# Substitutions in a nanobody against a YceI-like protein

The target, a lipid/polyisoprenoid-binding YceI-like domain-containing protein from Amycolatopsis: MPDTAVLPVTRYTLRRDRCVIEVSRRLPLFRARLTATGGHWTPGSALTVVLDPGSLRTPIPFLAKAFHGEELTFTAAEVAEDPFVVDGGVAGRAVRLRGDVRHRDACGVVVWAAGYVLPARRKPARARGLVRLLARRRLRVEIAIEFVR

The starting nanobody, numbered sequentially rather than by an antibody scheme: EVQLVESGGGVVQPGGSLRLSCAASGFTIRDYGMHWVRQAPGKGPEWVSSIYGRGGRKLYADSVKGRFTISRDNSKNTLYLQMNSLRPEDTALYYCARTFYVAMSSPLYLDDIDYSSQGTLVTVSS

In silico complex, binder last:
């Protein structure tokens, strides 16, 4: 049998119309949704998601104004597939998620995961309002993202 | 091809019951979020109920809690809505809908729907 030394590693691209990210907390009560402008995932390796702050939707109207600003990039270096496990970061905050990956026909995969954005270790100098209050707090995060190759 | 075909609408008196069905083809309903949405005459769409994931977590709008029950039969690939104690304000076009994600903790955001049925009319009147 011939030995295939290396097979190409499948790289998935985030499907922008199939990306839902929800961040929440019980106290103070908070829920917000946002999506991404793009991202990619190489299973067993790196995951990158570029968050779209302009996509933020929340029942708390002043919160949307507080998040006007820079694009934020989430990264993680060794993302396991089964179970789906993420240990990464965004804006100096650790993010830990666990969930499932479901393959769908030949088109790609859908990820569902939940976990936490951990507290920032230092108070952000430019944070205002609810963003400042939440910077020192753990936030629940739940994601559903379709990736395609 | 993804298809959702609903049935079971009709005219019923207040206090009555109806059971809606939504047969799915082209995908396995257990692997998606499945929802009921209604639209009353002259009004916008209103989320009614969701069933999520392989565990079948169920969510209901406050307006229907205790009266409506969402369920599914995975062997028939079919979603159901049992509607009891019907009121005139339940009069609407009812349709089923799918989201690509299998679970979320919050109620449905209507913009998340990727496929829906055409709808079946439910009329509650004396």
């Amino acid at each position: 049998m011939p030995d295939t030394a290396v097979l190409p590693v499948t790289r998935y691209t985030l499907r922008r119309d199939r990306c839902v990210i929800e961040v929440s907390r019980r106290l103070p009560l908070f829920r917000a949704r946002l999506t991404a402008t793009g991202g990619h995932w190489t299973p067993g390796s790196a995951l990158t998601v570029v968050l779209d702050p302009g996509s933020l939707r929340t029942p708390i109207p002043f919160l949307a104004k507080a998040f006007h600003g820079e694009e934020l990039t989430f990264t993680a270096a060794e993302v396991a597939e089964d179970p789906f496990v993420v240990d990464g970061g965004v804006a100096g905050r650790a993010v830990r998620l666990r969930g499932d990956v479901r393959h769908r026909d030949a088109c790609g995969v859908v990820v569902w995961a939940a976990g936490y954005v951990l507290p920032a270790r230092r108070k952000p100098a430019r944070a205002r309002g609810l963003v400042r209050l939440l910077a020192r707090r753990r936030l629940r995060v739940e994601i559903a993202i379709e990736f395609v190759r | 091809e993804v298809q959702l075909v609903e049935s079971g609408g009709g005219v019923v008196q207040p206090g009555g019951s109806l059971r809606l069905s939504c047969a799915a083809s082209g995908f396995t309903i257990r692997d998606y979020g499945m929802h009921w949405v209604r639209q009353a005459p002259g009004k916008g769409p209103e989320w009614v109920s969701s069933i999520y994931g392989r565990g079948g977590r169920k969510l209901y709008a406050d307006s229907v809690k205790g009266r409506f029950t969402i369920s599914r039969d995975n062997s028939k690939n079919t979603l159901y809505l049992q509607m009891n104690s019907l009121r005139p304000e339940d009069t609407a076009l009812y349709y089923c809908a799918r989201t690509f994600y299998v679970a979320m903790s919050s109620p449905l955001y209507l913009d998340d729907i990727d496929y829906s049925s055409q709808g079946t009319l439910v009329t509650v009147s004396s």

The site lies mostly on the target's strands, where nonpolar Val20, Val110, Trp112 and Ala144 sit among charged Glu22, Arg33, Arg102, Arg104 and Glu142. Target loops add Arg18 and Arg57. The nanobody engages mainly through its third binding loop, CDR3.

Every structure and change in binding here is predicted, not measured. Each round alters the working design, the best variant so far, and is compared with it.

## Aspartate 112 to glutamate

What does lengthening this CDR3 acid do? It gives a better predicted binder, which becomes the working design. Glutamate keeps the salt bridge to target Arg33, adds one to Arg57 and packs against Val20 and Arg33, so the extra reach probably helps.

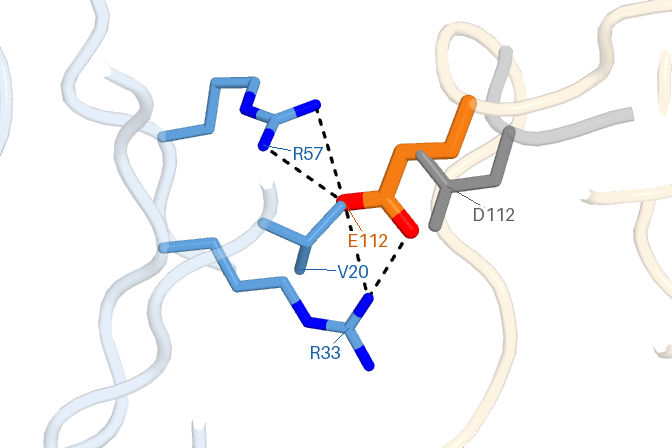
Aspartate 112 (gray) to glutamate (orange), with target Val20, Arg33 and Arg57 (blue). In every panel, a dashed line is a polar contact in that particular model; the description keeps to bonds found in a majority of the models.

## Serine 105 to isoleucine

How does a branched hydrocarbon fare in mid-CDR3? The variant is a far poorer predicted binder. Serine's side-chain and backbone hydrogen bonds to target Glu142 disappear, and isoleucine rests against Glu22. A nonpolar group seems ill suited to these acids.

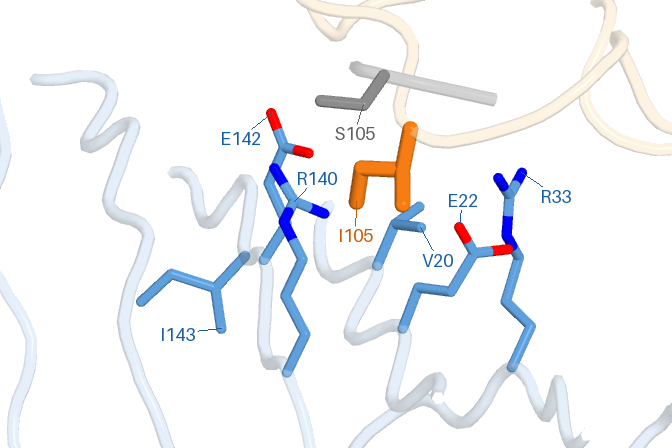
Serine 105 to isoleucine, near target Glu22, Arg140 and Glu142.

## Leucine 108 to proline

What if proline enters the loop? The result is a better predicted binder and is carried forward. Leucine has no lasting contact, and proline only grazes target Arg33. Contacts do not explain the gain, though proline may steady the loop's shape.

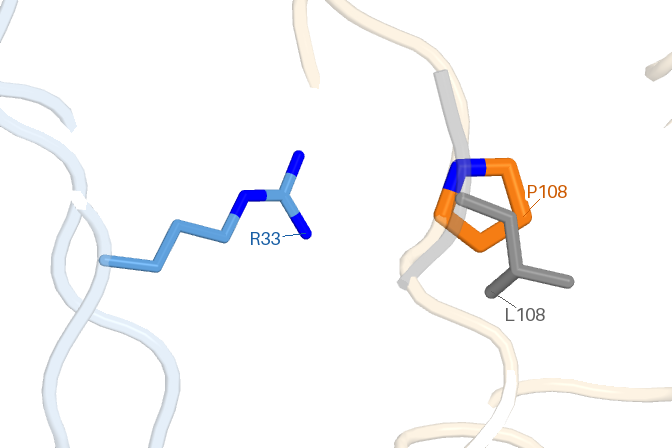
Leucine 108 to proline, beside target Arg33.

## Serine 106 to aspartate

Can a charge replace this hydroxyl? The substitution makes a much poorer predicted binder. Serine hydrogen-bonds to target Glu22 and Arg33, whereas the variant cannot be placed reliably. Repulsion from Glu22 is one possible cause.

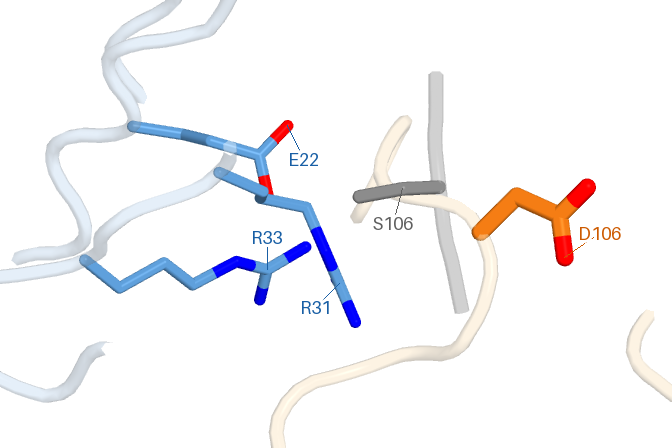
Serine 106 to aspartate, laid onto the earlier pose, with target Glu22, Arg31 and Arg33.

## Phenylalanine 100 to leucine

Will a smaller hydrophobic residue serve early in CDR3? This is a poorer predicted binder. Phenylalanine touches a broad target patch including Val20, Val110, Ala144 and Ile145, while leucine meets only Asp17 and Arg18. Binder Asp31 and Tyr32 also pick up Arg18, suggesting a shifted pose.

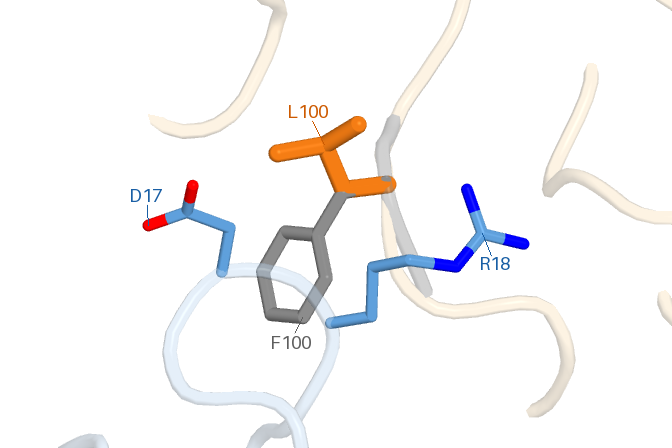
Phenylalanine 100 to leucine, the old binder laid onto the new pose, with target Asp17 and Arg18.

## Tyrosine 101 to arginine

What about a positive charge next door? The design is a far poorer predicted binder. Tyrosine lies against target Val20 and Ala144 and hydrogen-bonds to Arg33; with arginine, no trustworthy pose emerges. A cation probably suits neither the nonpolar patch nor Arg33.

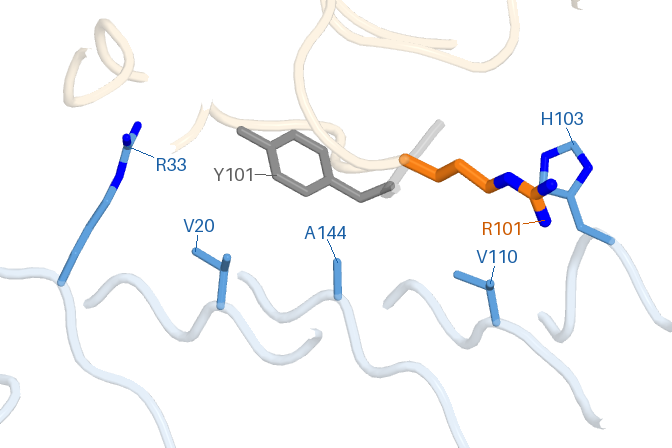
Tyrosine 101 to arginine, with target Val20, Arg33 and Ala144.

## Tyrosine 32 to aspartate

How does an acid fare in the first binding loop? It yields a poorer predicted binder. Packing against target Arg104 gives way to a salt bridge, while binder Asp31 loses its backbone hydrogen bond there and Phe100 loses some packing. The new charge pair apparently does not repay those losses.

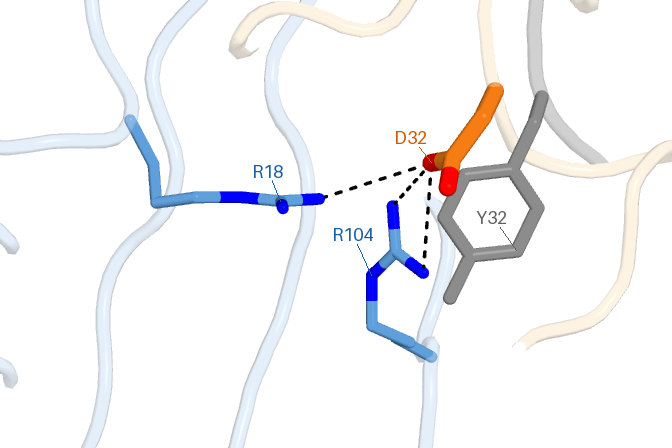
Tyrosine 32 to aspartate, with target Arg18 and Arg104.

## Glutamate 112 to tyrosine

What happens with a ring at position 112? The variant is a much poorer predicted binder. Tyrosine packs against target Cys19, Val20 and Arg33 and hydrogen-bonds to the Cys19 backbone, but forfeits the salt bridges to Arg33 and Arg57. Taken with aspartate, this suggests a need for both charge and reach.

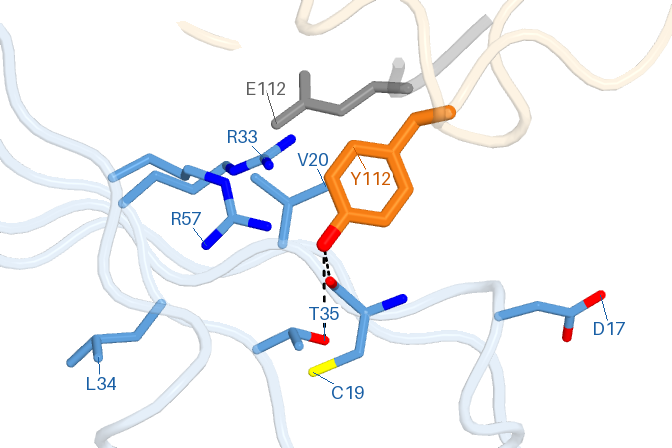
Glutamate 112 to tyrosine, with target Cys19, Val20, Arg33 and Arg57.

## Methionine 104 to asparagine

Does a short amide suit this CDR3 position? It makes a poorer predicted binder. Methionine lies against target Glu142; asparagine instead hydrogen-bonds to Arg33, while binder Ser106 loses its own bond to that arginine. One polar contact may simply displace another, at the cost of packing.

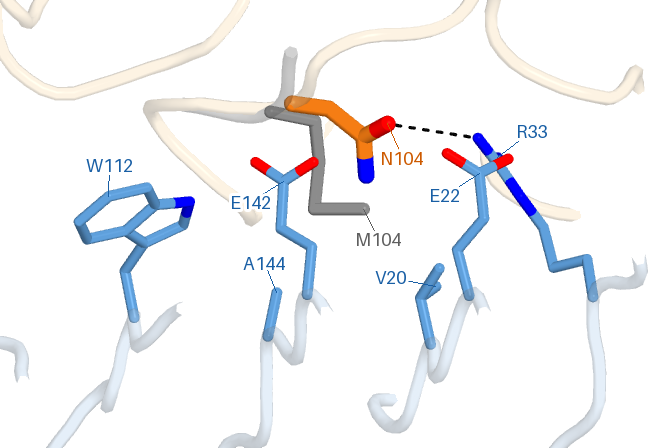
Methionine 104 to asparagine, with target Arg33 and Glu142.

## Tyrosine 101 to glycine

And with no side chain at 101? This round gives a far poorer predicted binder, whose placement is uncertain. Glycine cannot cover target Val20 and Ala144 as tyrosine does, and it may also loosen the loop.

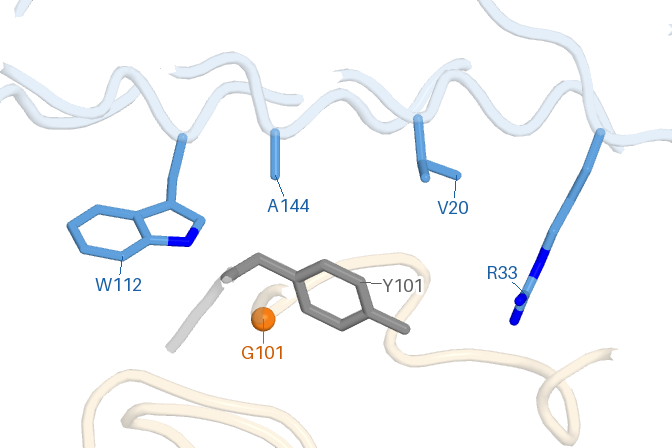
Tyrosine 101 to glycine, with target Val20, Arg33 and Ala144.

## Aspartate 111 to glutamate

Does length matter for this CDR3 acid? Predicted binding is about the same, so aspartate stays. Either acid forms a salt bridge with target Arg57, and the longer one finds no new partner.

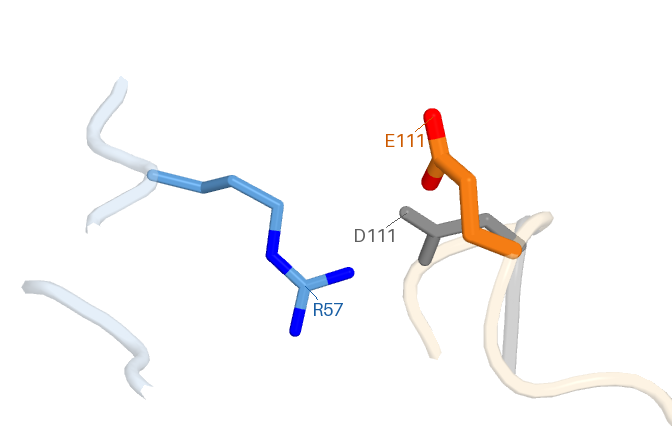
Aspartate 111 to glutamate, beside target Arg57.

## Aspartate 111 to glycine

What if that acid is removed? The variant is a comparable predicted binder, and the working design stands. Glycine gives up the bridge to target Arg57, which apparently adds little, perhaps because binder Glu112 also pairs with that arginine.

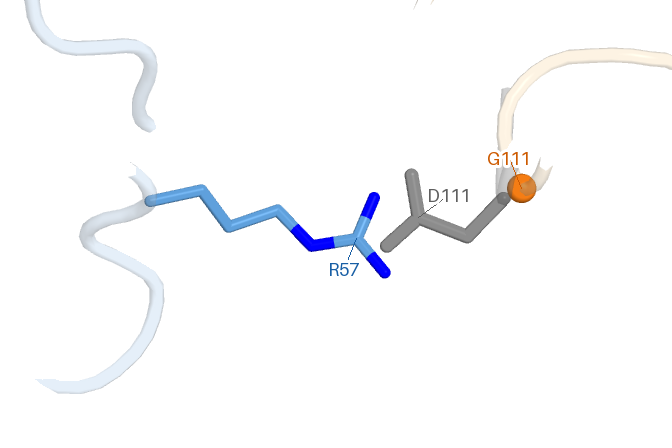
Aspartate 111 to glycine, beside target Arg57.

## Tyrosine 109 to arginine

How does arginine do later in CDR3? It produces a much poorer predicted binder. Tyrosine rests against target Arg33 and Arg57. The variant has no dependable pose, but another positive charge there would plausibly be repelled.

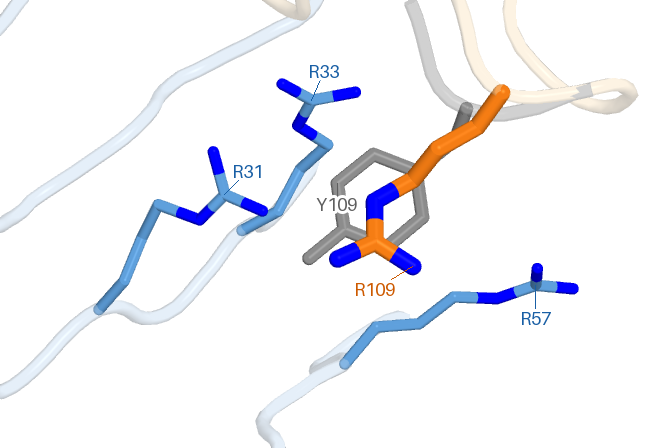
Tyrosine 109 to arginine, with target Arg31, Arg33 and Arg57.

## Tyrosine 101 to phenylalanine

What is this tyrosine's hydroxyl worth? Predicted binding is essentially unchanged, and tyrosine stays. Phenylalanine still covers target Val20 and Ala144 without the hydrogen bond to Arg33. Set beside arginine and glycine, this points to the ring as the useful part.

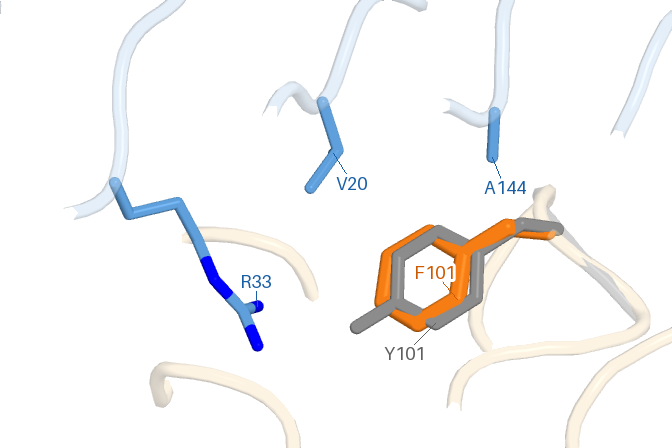
Tyrosine 101 to phenylalanine, with target Val20, Arg33 and Ala144.

## Phenylalanine 100 to methionine

Can a flexible chain stand in at 100? The result is a poorer predicted binder. Like leucine, methionine leaves the target patch around Val20, Val110 and Ala144 and sits by Asp17 and Arg18. Both results suggest that the ring's size and shape matter beyond hydrophobicity.

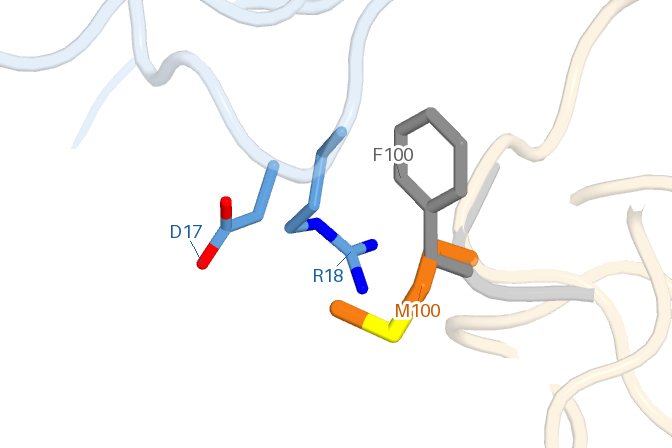
Phenylalanine 100 to methionine, the old binder laid onto the new pose, with target Asp17 and Arg18.

## Valine 102 to phenylalanine

What does more bulk do at this CDR3 position? It gives a better predicted binder, and the substitution is kept. Valine only brushes target Arg102, while phenylalanine packs against Asp100, Arg102, Val110, Val111 and Trp112. Binder Arg54 also gains a salt bridge to target Asp100. The ring probably fills space that valine leaves open.

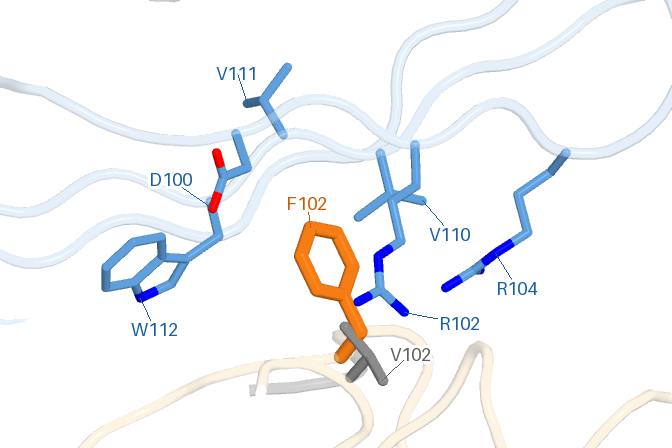
Valine 102 to phenylalanine, with target Asp100, Arg102, Val110, Val111 and Trp112.

## What this target wants

The best design combines aspartate 112 to glutamate, leucine 108 to proline and valine 102 to phenylalanine. It is a far better predicted binder than the start, with a confidently modelled interface.

Its sequence: EVQLVESGGGVVQPGGSLRLSCAASGFTIRDYGMHWVRQAPGKGPEWVSSIYGRGGRKLYADSVKGRFTISRDNSKNTLYLQMNSLRPEDTALYYCARTFYFAMSSPPYLDEIDYSSQGTLVTVSS

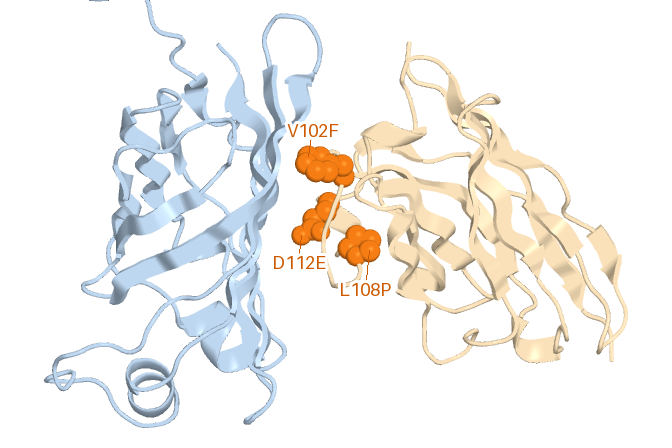
The final complex, target pale blue and binder pale orange, with side chains that differ from the start as orange spheres.

The predictions favor aromatic rings at binder positions 100, 101 and 102, covering the target's strands around Val20, Val110, Trp112 and Ala144. Either tyrosine or phenylalanine serves at 101.

Around that core, they favor small hydroxyl side chains at 105 and 106, facing target Glu142 and Glu22, and tyrosine at 109 with a long acid at 112, facing target Arg33 and Arg57. On the binder, Tyr32, Met104 and Pro108 are each preferred to the one alternative compared, while position 111 tolerates either acid or glycine.

They disfavor replacing the rings at 100 and 101 with nonaromatic residues, arginine at 109, nonpolar bulk at 105, an acid at 106 and trading the charge at 112 for a ring.